# A nanobody against the protein component of ribonuclease P

The target was the protein component of ribonuclease P, the enzyme that trims precursor tRNAs, from a bacterium of the candidate phyla. Its site combined a helix near the C terminus, the tail beyond it and a neighbouring strand.

Target sequence: MSFKKKPPTSPDVNRAIKRGVKHGNNCFAVFAVPCSDTNSLKPRLFTATISKKFIKKSVDRNLLKRRVRGIFAKNSALFEGKDVVVMARSGSSGLKTFKETEETLLSLFKLYGKTK

Starting nanobody sequence: QVQLQESGGGLVQAGGSLRLSCAASGSISSFRYIGWYRQAPGKQRELVAVIIGRSASYADSVKGRFTISRDNAKNTVYLQMDSLRPEDTAVYYCNAESYSSPTYEYWGQGTQVTVSS

A model of the two together, with the target as the first chain:
Amino acid sequence: MSFKKKPPTSPDVNRAIKRGVKHGNNCFAVFAVPCSDTNSLKPRLFTATISKKFIKKSVDRNLLKRRVRGIFAKNSALFEGKDVVVMARSGSSGLKTFKETEETLLSLFKLYGKTK
Amino acid sequence: QVQLQESGGGLVQAGGSLRLSCAASGSISSFRYIGWYRQAPGKQRELVAVIIGRSASYADSVKGRFTISRDNAKNTVYLQMDSLRPEDTAVYYCNAESYSSPTYEYWGQGTQVTVSS
Repeated sequence: MSFKKKPPTSPDVNRAIKRGVKHGNNCFAVFAVPCSDTNSLKPRLFTATISKKFIKKSVDRNLLKRRVRGIFAKNSALFEGKDVVVMARSGSSGLKTFKETEETLLSLFKLYGKTK
Repeated sequence: QVQLQESGGGLVQAGGSLRLSCAASGSISSFRYIGWYRQAPGKQRELVAVIIGRSASYADSVKGRFTISRDNAKNTVYLQMDSLRPEDTAVYYCNAESYSSPTYEYWGQGTQVTVSS
């Protein structure tokens, strides 16, 4: 049995991945599930650890995480009362600018506000 | 004020195709996004497809059958609808949001799509 020391995945992240509504493209997978704390309307964002296979430098992984957090914050009304997981996929290594990242991720986020 | 005008709806047999157009009175590059919603009788209006820059996303019910695209020179966004099914019958609306704070939202009048079995 291999002994790997990774940070534990929170129960809320696992629940969102297993039970949440999923939308994805070649850059991201997004999962959204009702928040386990039924007294909170505040959406919560969890960004999964970005694989070194996709983005080798830690500074670039941290930059992507910051951009994802910023884009989520600007659009958090789409996720009222939700726990949201954003996972980077292999295509994310091609995202060079904030604008490219925003366009790609926001197009997925809009699917969660699809009833108007 | 910006206006959106849909066209291209009509009656088509199941398995057929239609192409919807959404023409804007101003530059479509001034919008944060443009998308298509649909509303079937007795149902809530739902997002079908959205395009932001070059990135498109689709509702699961239409993925693989519908394609959204844009032509900035013509200030027009298209929805190509292939392999149409009776459950695609709805009024289709073009929708856009501005680059502004507060964000302004624009809707077209709608175009009817009817898919017969």

Every structure and outcome here was predicted by computation, and none rests on a binding measurement. Numbering runs sequentially along each chain rather than by an antibody scheme.

In the starting model, the binder's CDR1 and CDR2 lay along the target helix from E103 to L111. Its CDR3 residues E97 and E105 paired with target lysines, while framework residues Y37, Q44 and W107 met the target's tail at T115 and K116. Each design was built on and compared with the current lead, initially this nanobody.

## CDR1 and CDR2 along the helix

Design 1 combined R32->I in CDR1 with S55->P in CDR2 and ranked far lower. Binder R32 had rested against target L106, near the like charge of K110, and binder S55 had hydrogen-bonded to target T104. The variant could not be placed reliably. Proline lacks a hydroxyl and constrains the backbone, but neither mutation could be blamed alone.

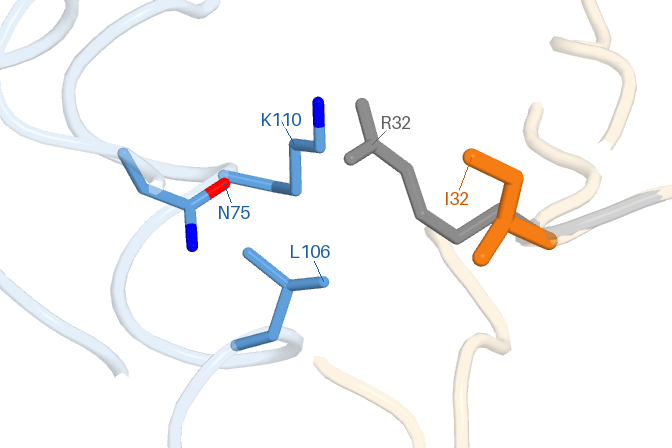
R32->I, laid onto the earlier pose, with the old side chain gray, the new one orange and target N75, L106 and K110 blue. In every panel, a dashed line is a polar contact in that particular model; the discussion ignores those that don't recur across predictions.

Design 2 introduced I52->Q in CDR2, and predicted affinity was far lower. The isoleucine had nestled against target E103, L106 and S107, whereas glutamine gave no dependable binding geometry. A polar amide was probably a poor replacement for hydrocarbon on this patch.

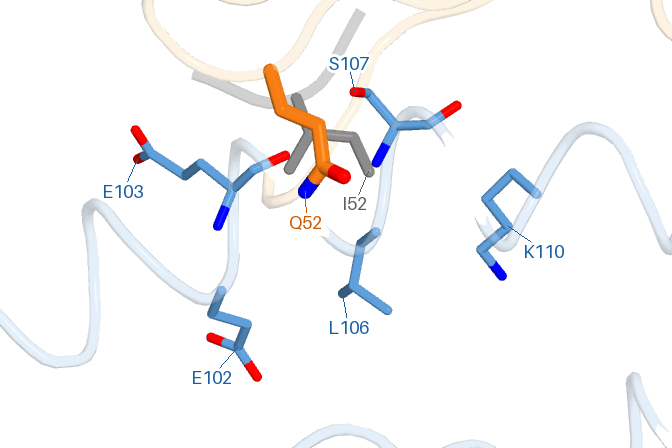
I52->Q beside target E103, L106 and S107.

With S57->A in CDR2, design 3 ranked lower. Alanine still touched target S107 and L111 but lost the serine's hydrogen bonds to the side chain and backbone of S107, which plausibly explained the cost in this setting.

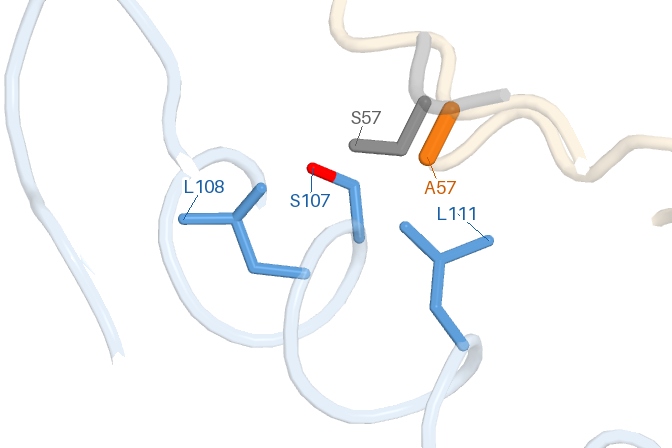
S57->A beside target S107, L108 and L111.

Design 4 carried Y33->A in CDR1 and ranked far higher, becoming the current lead. The tyrosine had leaned on target K110 and hydrogen-bonded to K116. Alanine only grazed K110, but binder V50 gained contact with that lysine. The ring may have crowded K110, so that removing it was worth more than the lost hydrogen bond.

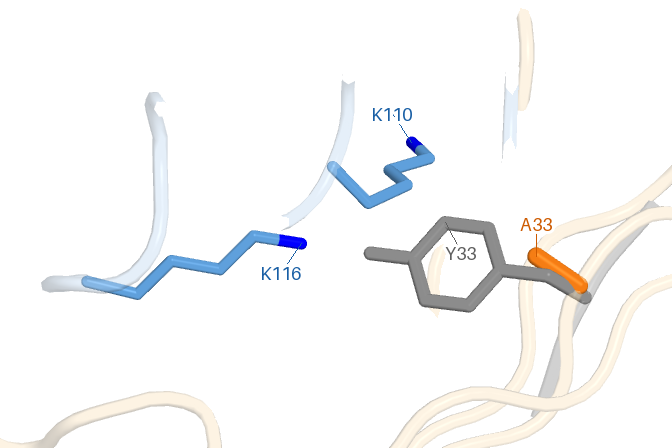
Y33->A with target K110 and K116.

## CDR2 and the base of CDR3

In design 5, V50->Y in CDR2 accompanied E97->H in CDR3, and the modelled interface deteriorated sharply. Binder V50 had contacted target S107 and K110, and binder E97 had formed a salt bridge with K110. No trustworthy pose remained. Added bulk, the lost negative charge or both could have been responsible.

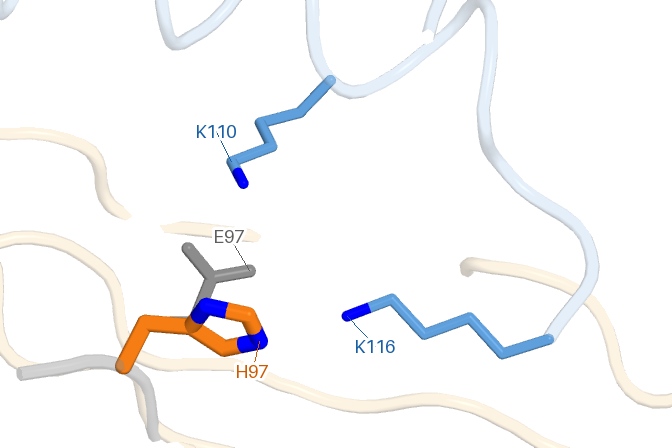
E97->H, laid onto the earlier pose, with target K110 and K116.

The CDR2 mutations G53->M and S55->I left design 6 ranked far lower. Binder G53 had skimmed target E103, while S55 had supplied the hydrogen bond to target T104. The variant had no well-defined placement, perhaps because larger nonpolar side chains crowded the turn and removed that bond.

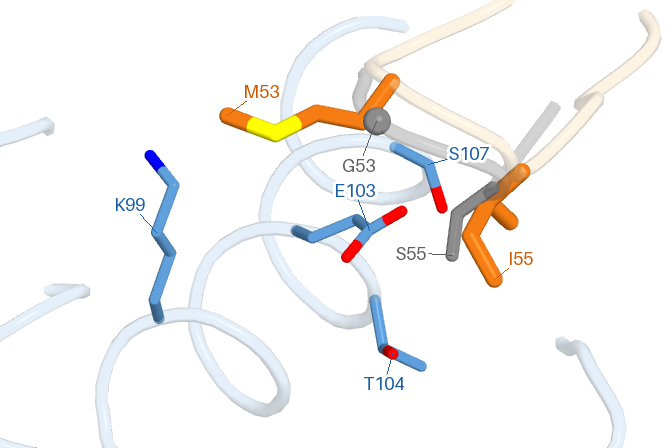
G53->M and S55->I near target E103, T104 and S107.

Design 7 made S98->L in CDR3 and ranked about the same, so it was not carried forward. Neither side chain touched the target consistently. Binder R32 lost its contact with target L106 at little apparent cost.

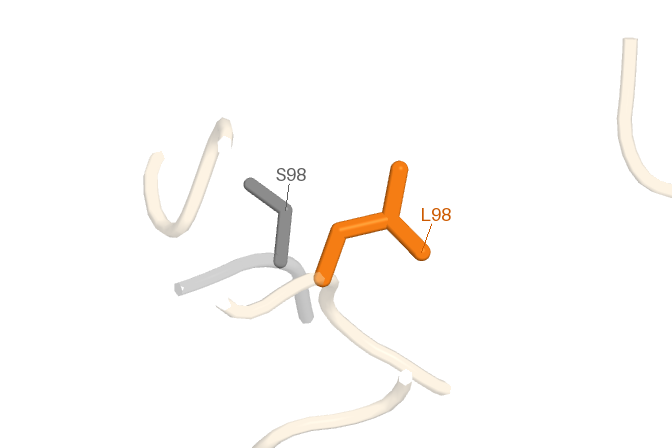
S98->L, with no target residue near enough to be drawn.

Design 8 placed S57->L in CDR2, and predicted affinity was lower. Leucine touched target L111 but, like alanine, gave up the hydrogen bonds to S107. Binder L47 lost contact with target L111, and binder V50 with target S107. Meanwhile, binder R32 left target K110 for a hydrogen bond with N75 and a salt bridge with E102, close to positively charged K74. The larger side chain seemed to have shifted the binder without a net benefit.

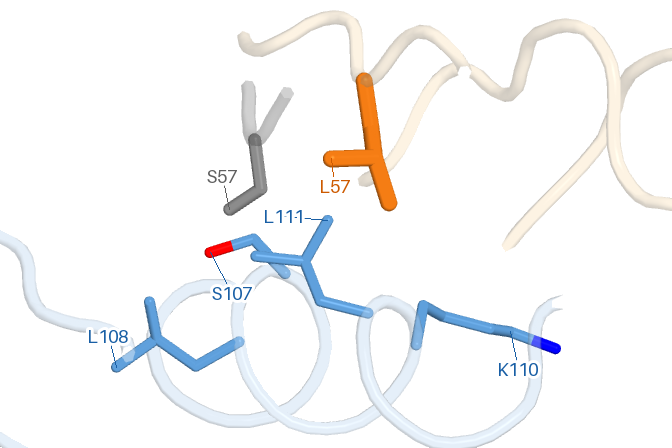
S57->L beside target S107, L108, K110 and L111.

Design 9 joined I52->V and S57->G in CDR2 with P102->S in CDR3. The modelled interface improved, and all three passed into the current lead. Valine kept the contacts with target E103, L106 and S107, glycine only brushed S107 and L111, and binder position 102 had no lasting contact before or after. The serine hydrogen bonds at 57 were thus dispensable in this combination. Smaller residues may have let the loop settle better, but no single mutation could be credited.

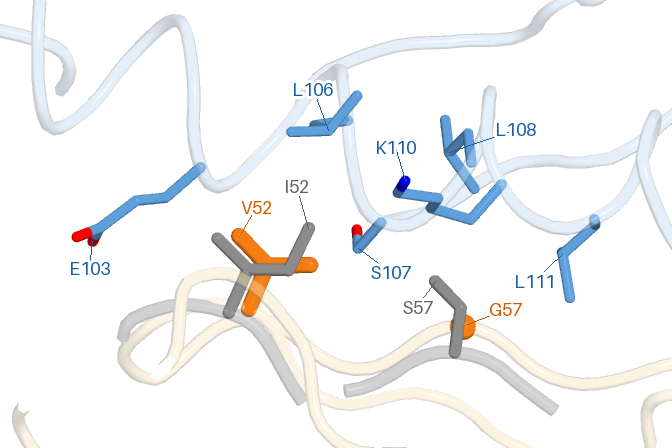
I52->V and S57->G along target E103, L106, S107 and L111.

## The CDR2 face and its edges

Design 10, bearing V52->R, ranked far lower. Valine's fit against target E103, L106 and S107 gave way to a complex that could not be modelled with confidence. Although E103 offered an opposite charge, arginine was probably too long and polar, especially with target K110 nearby.

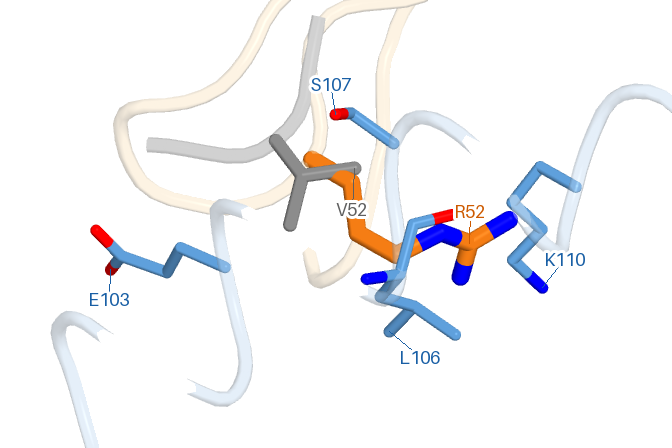
V52->R, laid onto the earlier pose, with target E103, L106, S107 and K110.

Design 11 combined R32->K in CDR1 with G53->S and Y58->P in CDR2, and predicted affinity was far lower. Lysine lost the arginine's contact with target L106 while staying near K110. Serine pressed against target E103, and proline lost the tyrosine's faint contact with target H23. Binder A33, V50 and D60 gained contacts with target K110, L111 and H23, respectively. Proline may have distorted the binder's strand, though its effect was not isolated.

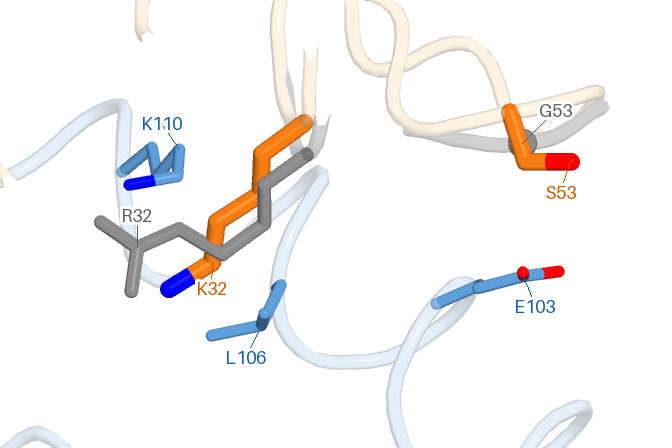
R32->K and G53->S with target E103, L106 and K110.

With A56->L and Y58->R in CDR2, design 12 ranked lower. Leucine, like alanine, hardly reached target S107, and arginine stayed marginally in touch with L111 but not H23. Binder A33 gained contact with target K110, while binder V50 lost target S107. An extra positive charge may also have suited this lysine-rich site poorly.

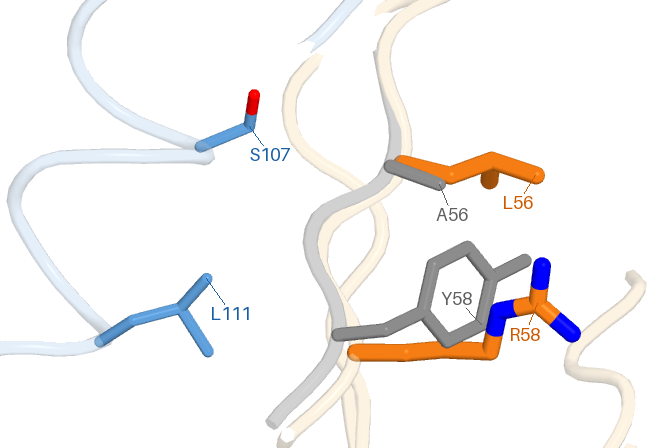
A56->L and Y58->R near target S107 and L111.

Design 13 introduced V52->Y, and the modelled interface deteriorated. Tyrosine retained target E103, L106 and S107 and also reached K110, but binder R32 moved away from L106 and K110. The ring appeared to make room for itself at a neighbour's expense, so broader contact did not mean a better fit.

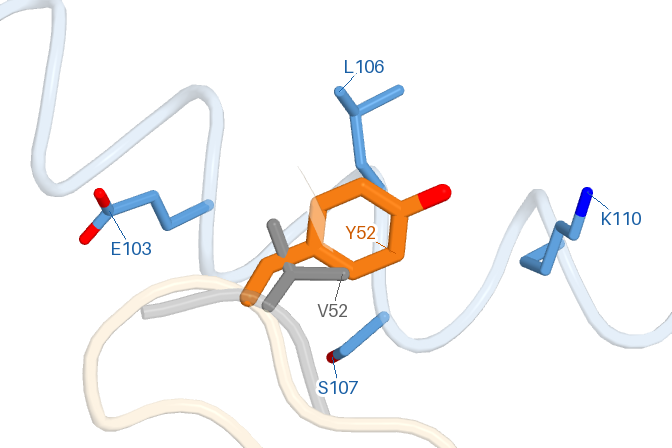
V52->Y against target E103, L106, S107 and K110.

## CDR3 and CDR2 around the helix

Design 14 brought together G57->S in CDR2 and E97->D and Y99->F in CDR3. Predicted affinity was essentially unchanged, and the current lead stood. Serine hydrogen-bonded to target N25 and S107, and phenylalanine lay against target L78, L106, F109 and K110, where tyrosine had only skimmed E103. However, the shorter aspartate kept the salt bridge to target K110 without the one to K116, and binder R32 lost target L106. Gains and losses may have cancelled.

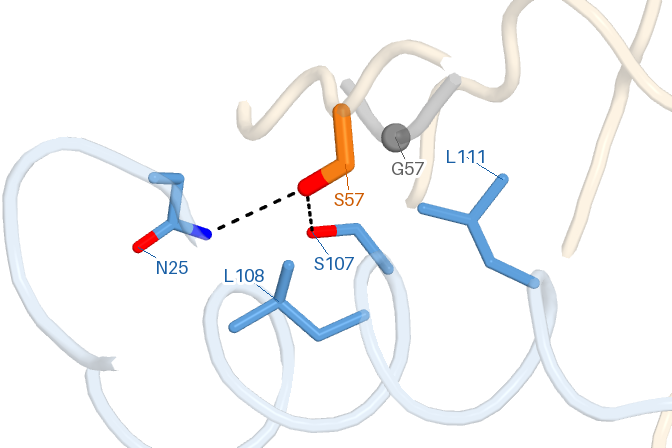
G57->S with target N25, S107, L108 and L111.

Pairing I34->L in CDR1 with Y99->K in CDR3, design 15 ranked higher and became the current lead. Position 34 made no persistent target contact in either form, and lysine gave up the tyrosine's faint touch on target E103. The contacts did not explain the gain.

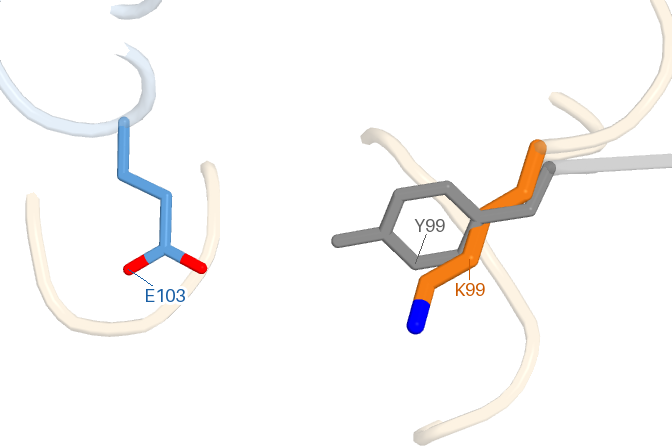
Y99->K with target E103.

Design 16 carried V52->N and Y58->I in CDR2, and predicted affinity was far lower. Asparagine still met target E103 and L106 and hydrogen-bonded to the backbone of S107, while isoleucine lost the slight contact with target H23. Binder E97 gained a salt bridge to target K116, but framework K63 lost its hydrogen bond to the backbone of target G24. Polarity at 52 or a looser hold on the target strand could have contributed.

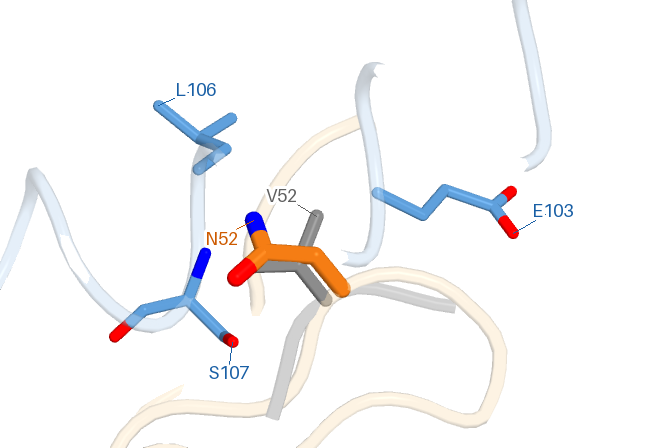
V52->N beside target E103, L106 and S107.

Design 17 made E97->Y in CDR3 and ranked far lower. The glutamate's salt bridge with target K110 was replaced by a glancing contact from a neutral ring. Because this mutation stood alone, it gave the clearest indication that a negative charge mattered here.

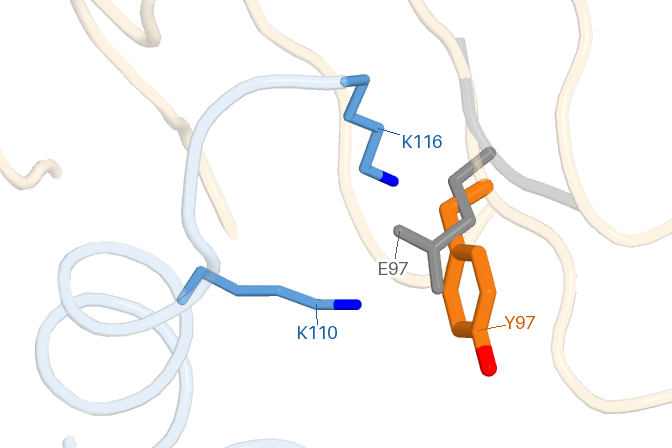
E97->Y with target K110 and K116.

## The interface as a whole

Design 15 was the best overall. It ranked far higher than the start, had a confidently predicted interface and carried Y33->A, I34->L, I52->V, S57->G, Y99->K and P102->S.

Final nanobody sequence: QVQLQESGGGLVQAGGSLRLSCAASGSISSFRALGWYRQAPGKQRELVAVIVGRSAGYADSVKGRFTISRDNAKNTVYLQMDSLRPEDTAVYYCNAESKSSSTYEYWGQGTQVTVSS

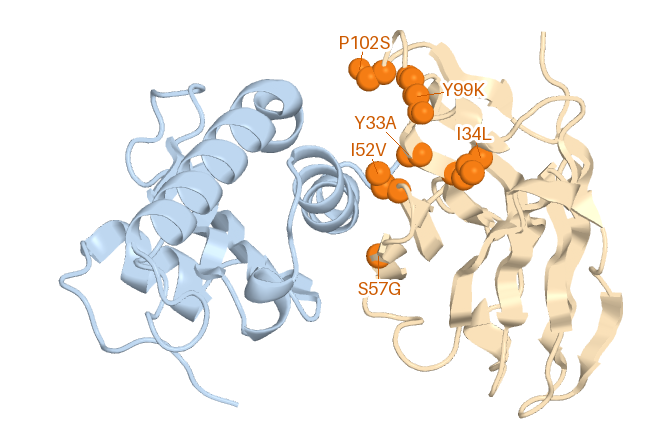
The final complex, with the target pale blue, the binder pale orange and side chains that differ from the start as orange spheres.

The predictions favored compact, nonpolar binder residues on the helix: V52 against target E103, L106 and S107, and V50 against S107 and K110. Around target K110, they favored a small residue at binder position 33 and an acid at 97. Binder S55 and K63 supplied hydrogen bonds to target T104 and G24. The target's tail was held by binder Y37, Q44 and W107, backbone hydrogen bonds from R45 and L47, and a salt bridge from E105, although none of these was varied.

The predictions disfavored polar, charged or aromatic residues at binder position 52, loss of the acid at 97, and alanine or leucine in place of serine at 57. Designs altering 32, 50, 53, 55, 56 or 58 also ranked lower, but always with other mutations present, so those cautions were less certain. Overall, the models preferred modest side chains along the helix and negative charges facing the target's lysines.